Side-chain changes in a minibinder against a Piscirickettsiaceae ASCH domain-containing protein

Target sequence: MKALIIKQPWVDLILSGKKTWEMRSRPTNIRGRIGIIEQGTGLIVGEVKVSYSMPFEANELSSSFYYRNHRIKDIDVLKKYRHAWVFEDAKRYEKPIPYKHPQGAVVWVNIGEPACDSARIKGQQP

Starting binder sequence: QNPEDDQEQLRELIDAMQRIAEKNGVTANFLNPDGSVNYAAVKRVFSKKSPHDRYMLRKLEKLLRRQ

Folding the sequences together gives this model.
Amino acid sequence: MKALIIKQPWVDLILSGKKTWEMRSRPTNIRGRIGIIEQGTGLIVGEVKVSYSMPFEANELSSSFYYRNHRIKDIDVLKKYRHAWVFEDAKRYEKPIPYKHPQGAVVWVNIGEPACDSARIKGQQP
Amino acid sequence: QNPEDDQEQLRELIDAMQRIAEKNGVTANFLNPDGSVNYAAVKRVFSKKSPHDRYMLRKLEKLLRRQ
Repeated sequence: MKALIIKQPWVDLILSGKKTWEMRSRPTNIRGRIGIIEQGTGLIVGEVKVSYSMPFEANELSSSFYYRNHRIKDIDVLKKYRHAWVFEDAKRYEKPIPYKHPQGAVVWVNIGEPACDSARIKGQQP
Repeated sequence: QNPEDDQEQLRELIDAMQRIAEKNGVTANFLNPDGSVNYAAVKRVFSKKSPHDRYMLRKLEKLLRRQ
């Protein structure tokens, strides 16, 4: 499973379903369920389904319908971040899941099997 | 969502769809005289040719089912 690193307050808006469009500078081909990592916590706090990636011109994003979806008030941000990654079926985890942050990961994290499980490492003993 | 928020979302969506139609030179009215949505008129204008059109139609369908 892949997970996306997101800053508050956007995490809460996404996981409540109030923000269904994550605005990015590039499209995504990722579809299906992804984890949501709250930046700065070391935790996966929920998941969403990625269903669409849609390009826009900045002047298309100002109506109340689009604002309701992207929740970005600063129009200058929307001049650069004009791709909507559309989220559905947001679920907040009751118990957030710790993960190991890979060196250099900024946006996407590959959540593998529990790589912090020292039993797997011991199973490879000489 | 509560029913009043769903009605506001529906109004906002129809307004956005009508602005798109006007920008494209289309004269369709997406509302019936009684204020209900003329879904057939919307479908004639919003084809499934783009991700945006498909998203807008799917969103409209979901909101109408919740009426």

The target was an ASCH domain-containing protein from Piscirickettsiaceae, and the binder was a 67-residue minibinder. The site on the target had a helical part, carrying S64, F65, Y66 and R68, and a strand part, carrying W21, Y52, M54, V86 and E88, with F56 in a loop.

Helix 1 of the binder faced the helical part, placing D5, Q9 and E12 at target R68, and E12, L13 and A16 against target F65. Helix 3 spanned both parts through binder H52, Y55, M56, R58, K59 and K62.

All structures and effects on binding described here were computed, and are plausible estimates rather than measurements. Each variant was made from and compared with the template, the best design up to that point, beginning with the starting sequence.

(1) The variant with H52E and K59L ranked worse than the template. Binder H52 had rested against target F56 and Y66 and hydrogen-bonded to the latter, while binder K59 had lain against target F65. The variant could not be placed reliably, so its contacts were unknown. A carboxylate may have been a poor match for the aromatic rings, but the two changes were not separated.

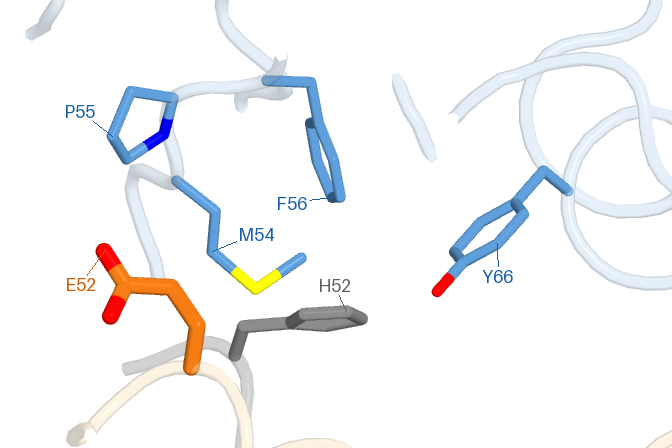
H52E overlaid on the template pose near target M54, F56 and Y66, with the old side chain gray, the new one orange and target residues blue. Dashes in these pictures mark polar contacts in a single prediction; the text follows the consensus of the predictions, so the two can differ.

(2) With E12L and P51A, predicted binding was much weaker. Binder E12 had contacted target S64 and F65 and formed a salt bridge with target R68, whereas binder P51 had only grazed target Y52 and M54. No dependable binding mode emerged. Leucine cannot form that salt bridge, which offered one explanation, although replacing the proline could also have affected helix 3.

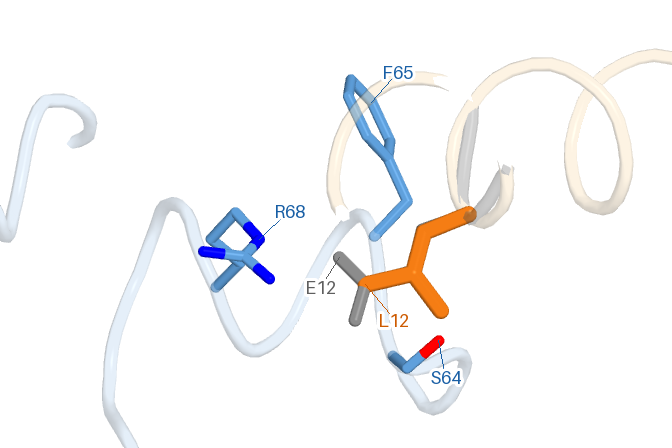
E12L overlaid on the template pose beside target S64, F65 and R68.

(3) Y55R with R58Q was expected to reduce affinity greatly. Binder Y55 had hydrogen-bonded to target W21 and sat among target W21, Y52, M54, F65 and V86, and binder R58 had paired with target E88. The new arrangement was uncertain. Arginine presumably brought an unwelcome charge into a largely nonpolar patch, while glutamine could not retain the ion pair.

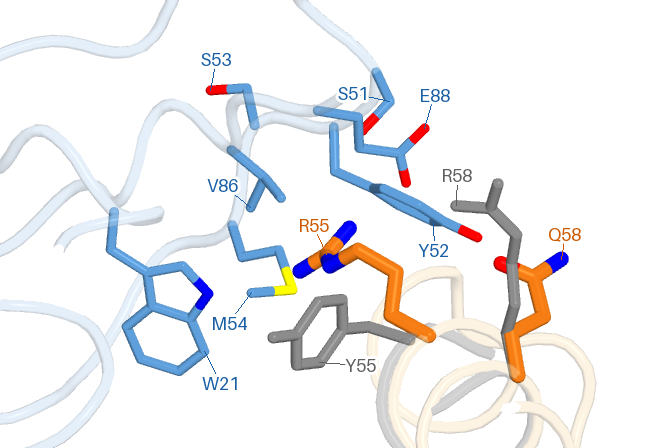
Y55R and R58Q overlaid on the template pose near target W21, Y52, M54, V86 and E88.

(4) Combining D5E and L13A gave a variant that ranked far worse. Binder D5 had formed a salt bridge with target R68, and binder L13 had leaned on target F65. Because glutamate kept the negative charge, the loss of hydrophobic bulk at position 13 seemed the likelier cause, though there was no reliable complex in which to check this.

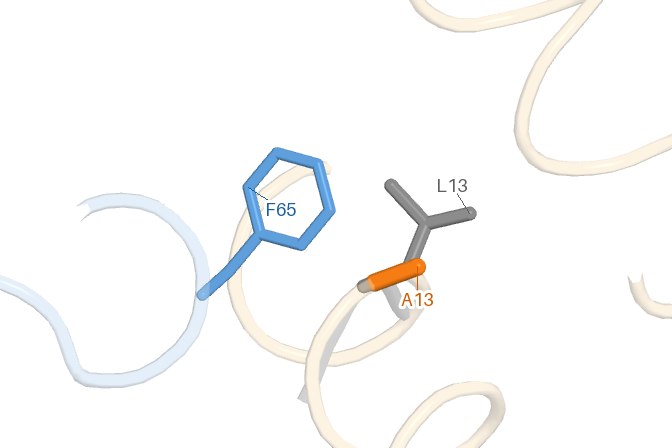
L13A overlaid on the template pose next to target F65.

(5) Q9W and H52M left predicted binding about the same. Where binder Q9 had touched target R68, tryptophan also reached target F65 and N69. Binder M52 lay against target M54 and F56, giving up the histidine's contact and hydrogen bond with target Y66. Elsewhere, binder E12 added packing against target R68, and binder Y55 a hydrogen bond to target N69. Gains and losses may have cancelled, and neither change was kept.

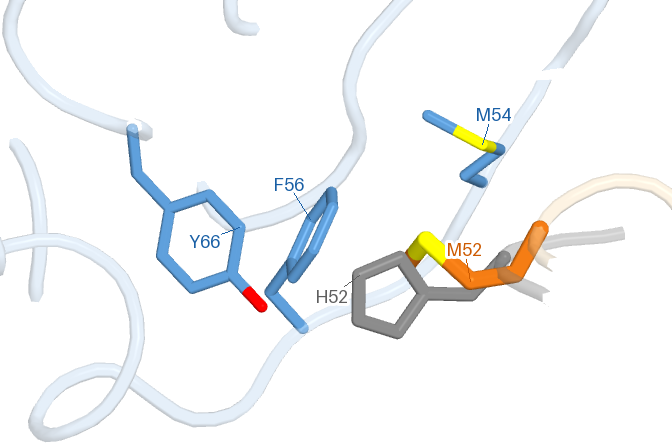
H52M with target M54, F56 and Y66.

(6) The R19G and R58Y variant ranked about level with the template. Binder R19 had only brushed target S63, and glycine made no persistent contact. Binder Y58 replaced the salt bridge to target E88 with a hydrogen bond, suggesting that a positive charge was not essential there. Packing against target Y66 passed from binder H52 to binder M56. The template was retained.

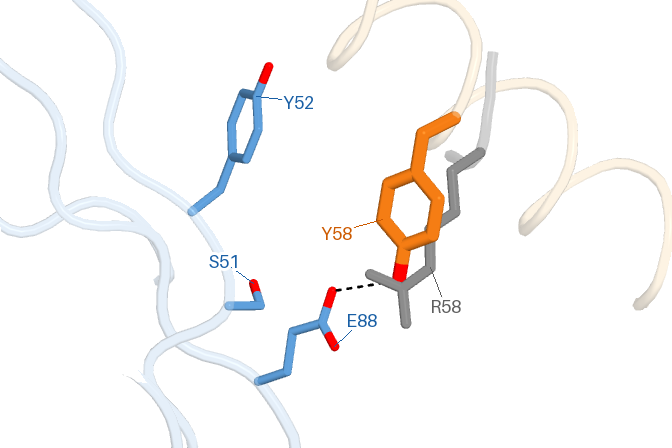
R58Y with target S51, Y52 and E88.

(7) Predicted binding was weaker with E12H and R58N. Binder E12 and R58 had formed salt bridges with target R68 and E88, respectively, and neither replacement carried the charge needed to preserve them. The variant's position remained unresolved, but weakening charge pairing on both parts of the site at once was a plausible cause.

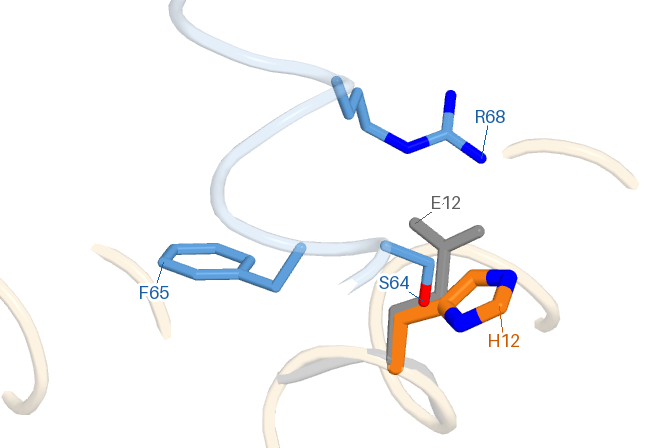
E12H overlaid on the template pose beside target S64, F65 and R68.

(8) Y55M together with R58H was expected to reduce affinity. Methionine was hydrophobic but lacked the ring and hydroxyl of binder Y55, which had fitted against target W21 and its neighbours. Histidine, shorter than arginine and mostly neutral, was unlikely to maintain the salt bridge to target E88. Either loss could have mattered, as the new contacts could not be assigned with confidence.

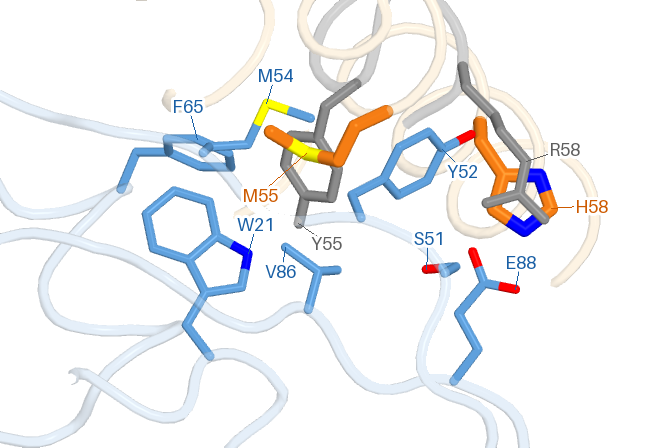
Y55M and R58H among target W21, Y52, M54, F65, V86 and E88.

(9) The pair E12L and R58V ranked far worse. Nonpolar side chains replaced the binder's charged partners for target R68 and E88, and no trustworthy pose was obtained. Both target charges may have been left poorly compensated, and valine also tends to disfavor helices. The result echoed variant 2, which shared E12L, without isolating that change.

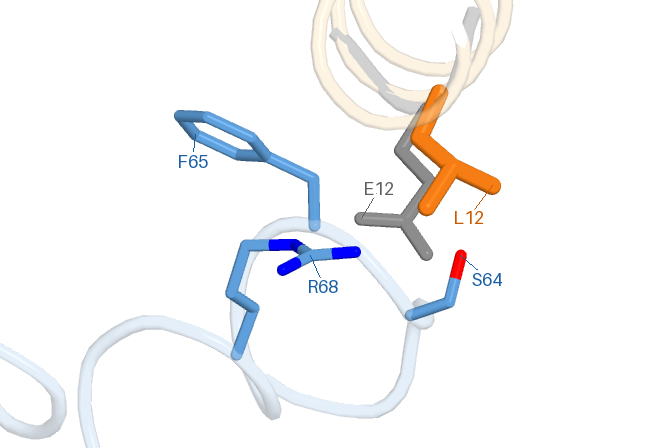
E12L superimposed on the template pose, with target S64, F65 and R68.

(10) E12L combined with H52E made predicted binding much weaker. The changes removed the binder glutamate that had paired with target R68 and the histidine that had hydrogen-bonded to target Y66. The resulting geometry was uncertain. Since methionine had been tolerated at binder position 52 in variant 5, any penalty there probably reflected the added charge more than the missing histidine.

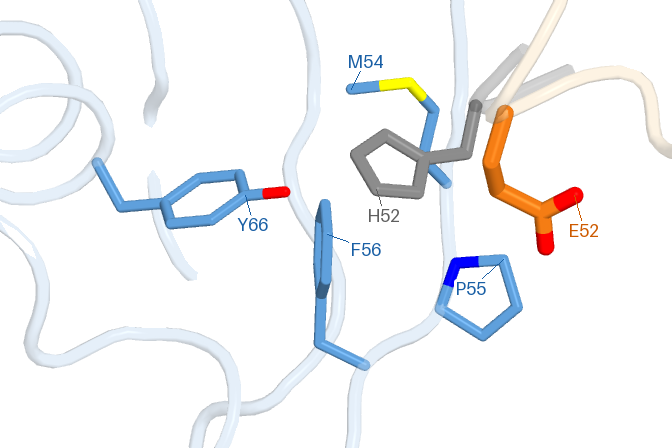
H52E superimposed on the template pose, with target M54, P55, F56 and Y66.

(11) P51K and M56V were expected to reduce affinity sharply. Binder P51 had made only marginal contact with the target strands, and binder M56 had rested on target F65. The variant had no well-defined placement. The short, branched valine may have failed to reach that ring, and the lysine may have been repelled by nearby target R31.

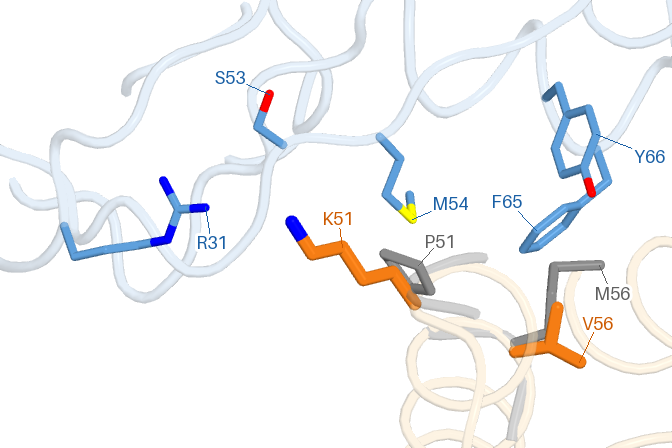
P51K and M56V with target R31, S53, M54, F65 and Y66.

(12) The variant with P51E and M56F ranked far better. Unlike the proline, binder E51 engaged the target closely, forming a salt bridge with R31, contacting Y52 and hydrogen-bonding to the backbone of S53. Binder F56 extended the methionine's contact with target F65 to target F56 and Y66. Binder A16 also gained contact with target Y66, while binder H52 lost its interactions with that residue and binder Y55 its contact with target F65. An acid facing arginine and a ring within an aromatic cluster both appeared well suited, though their contributions were not separated. This variant became the template.

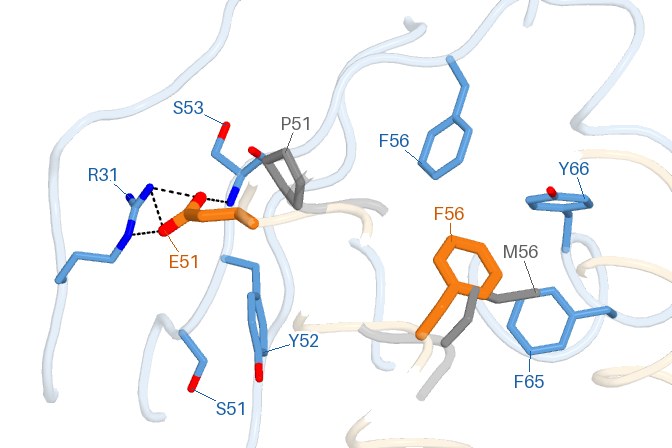
P51E and M56F with target R31, Y52, S53, F56, F65 and Y66.

(13) Relative to the new template, L13A and A16D gave much weaker predicted binding. Binder L13 had covered target F65, and binder A16 had sat against target F65 and Y66. No reliable contacts were available for the variant. Shortening the leucine, as in variant 4, probably reduced hydrophobic contact, and aspartate would have pressed a charge against the rings.

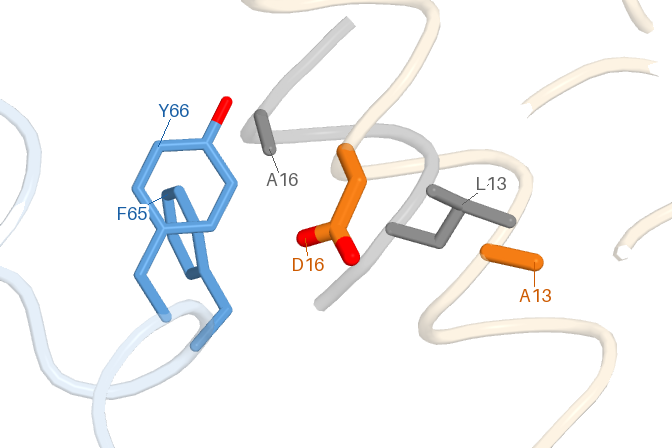
L13A and A16D facing target F65 and Y66.

(14) A large reduction in affinity was expected from A16N with Y55N. Polar amides replaced the binder's methyl group beside target F65 and Y66 and its ring among target W21, Y52, M54 and V86. The complex could not be modelled confidently. Asparagine was probably too small to fill the tyrosine's place, and may have been too bulky or polar for the alanine's.

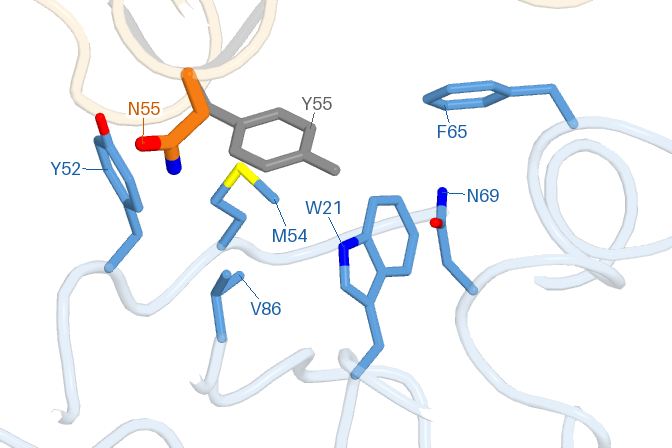
Y55N overlaid on the template pose among target W21, Y52, M54, F65 and V86.

(15) E51F and Y55N together ranked far worse. Phenylalanine could reproduce neither the salt bridge from binder E51 to target R31 nor a side-chain hydrogen bond to the target backbone, and the tyrosine ring was again absent. Both changes plausibly loosened the hold on the strand part of the site, although the variant's pose was too uncertain to show this.

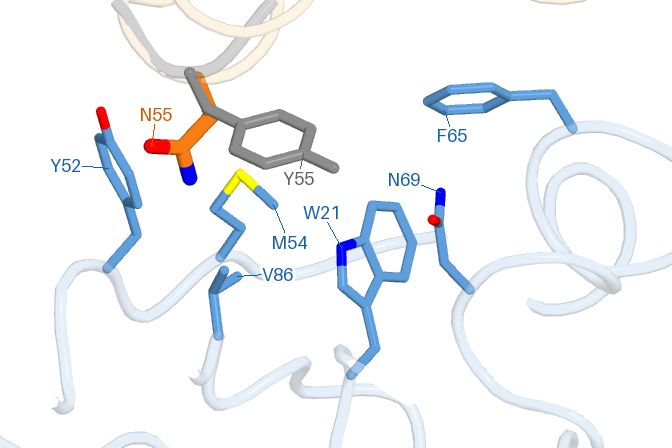
Y55N superimposed on the template pose, with target W21, Y52, M54, F65 and V86.

(16) With E51D and R54E, predicted binding was stronger. Binder D51 preserved the glutamate's interactions with target R31, Y52 and the S53 backbone. Binder E54 settled against target Y52, which the arginine had hardly reached. Binder R19 gained a hydrogen bond to target S63, and binder H52 and Y55 gained contacts with target M54 and F65, respectively. Conversely, binder F56 lost contact with target F56, and binder R58 lost a hydrogen bond to target Y52 and its salt bridge with target E88. This mixed exchange did not fully explain the gain, though more negative charge near target R31 may have helped. Both changes were carried into the template.

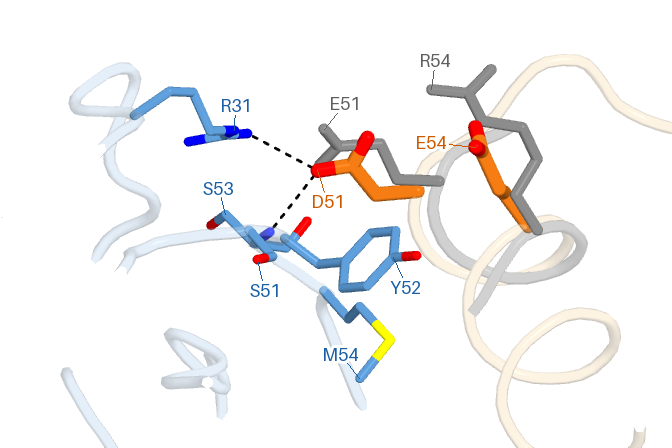
E51D and R54E with target R31, S51, Y52, S53 and M54.

(17) Y55P and F56A were expected to reduce affinity greatly. Binder Y55 had occupied the patch around target W21, and binder F56 had lain against target F65 and Y66. No credible pose was found. Removing both rings presumably emptied the centre of the interface, and proline may also have distorted helix 3.

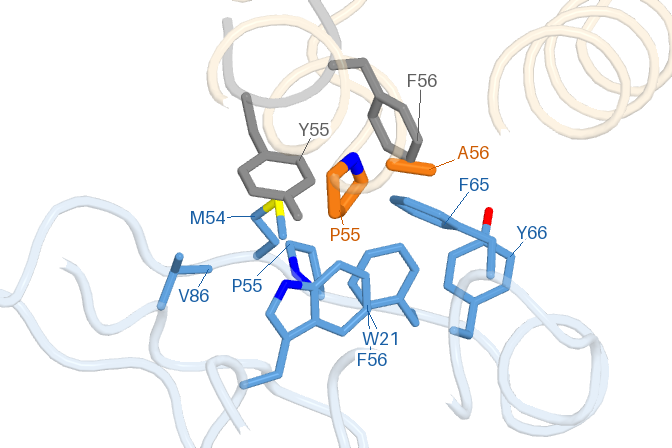
Binder changes Y55P and F56A overlaid on the template pose near target W21, M54, F56, F65, Y66 and V86.

(18) The L13K and K59R variant ranked far worse. Binder L13 and K59 had both contacted target F65, and their replacements could not be located reliably. Lysine to arginine conserved the charge, so the new charge at position 13, beside a nonpolar ring, was the more likely cause.

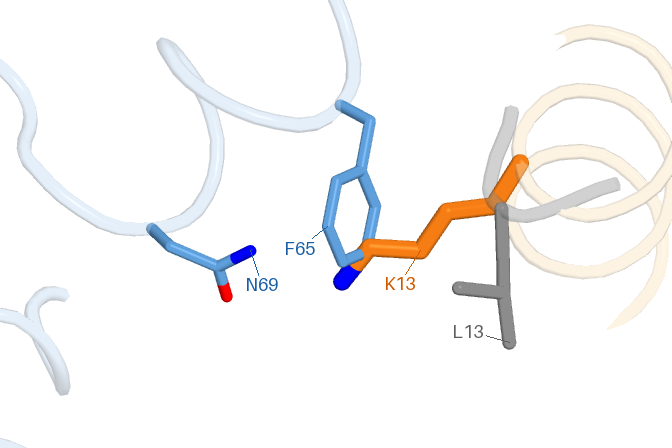
L13K overlaid on the template pose near target F65 and N69.

The best design overall was variant 16, which differed from the start by P51D, R54E and M56F and ranked far better than it. Its interface was predicted with confidence and also included a salt bridge between binder K23 and target E60.

Final binder sequence: QNPEDDQEQLRELIDAMQRIAEKNGVTANFLNPDGSVNYAAVKRVFSKKSDHDEYFLRKLEKLLRRQ

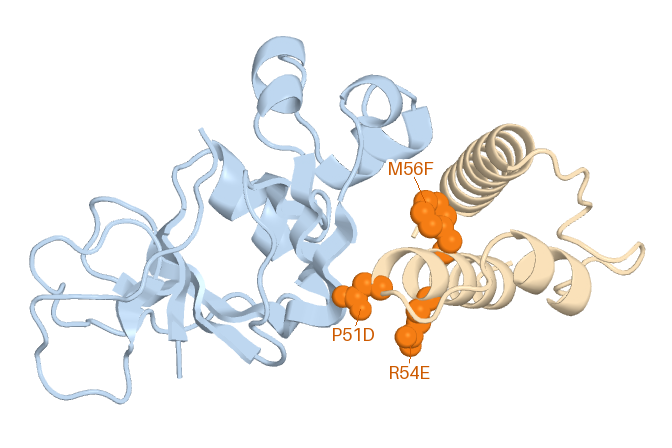
The final complex, with the target pale blue, the binder pale orange and side chains that differ from the start as orange spheres.

Taken together, the predictions favored a nonpolar centre surrounded by complementary charges, although every change was assessed as part of a pair. At the centre, they favored tyrosine at binder position 55 for the patch around target W21, and phenylalanine at binder position 56 against target F65 and Y66. Helix 1 supported these with a bulky hydrophobic residue at 13 and a small one at 16. At the rim, the preferred design had an acid at binder position 51 for target R31, glutamate at 54 against target Y52, acids at 5 and 12 for target R68, and lysine at 62 for target E88.

Binder positions 9, 19, 52 and 58 allowed some latitude, accepting tryptophan, glycine, methionine and tyrosine, respectively, in the pairs tried. The predictions disfavored variants that removed the ring at binder position 55, put a small side chain at 13 or 56, gave up the acid at 12, or introduced charge at 13, 16 or 52, next to the target's aromatic rings.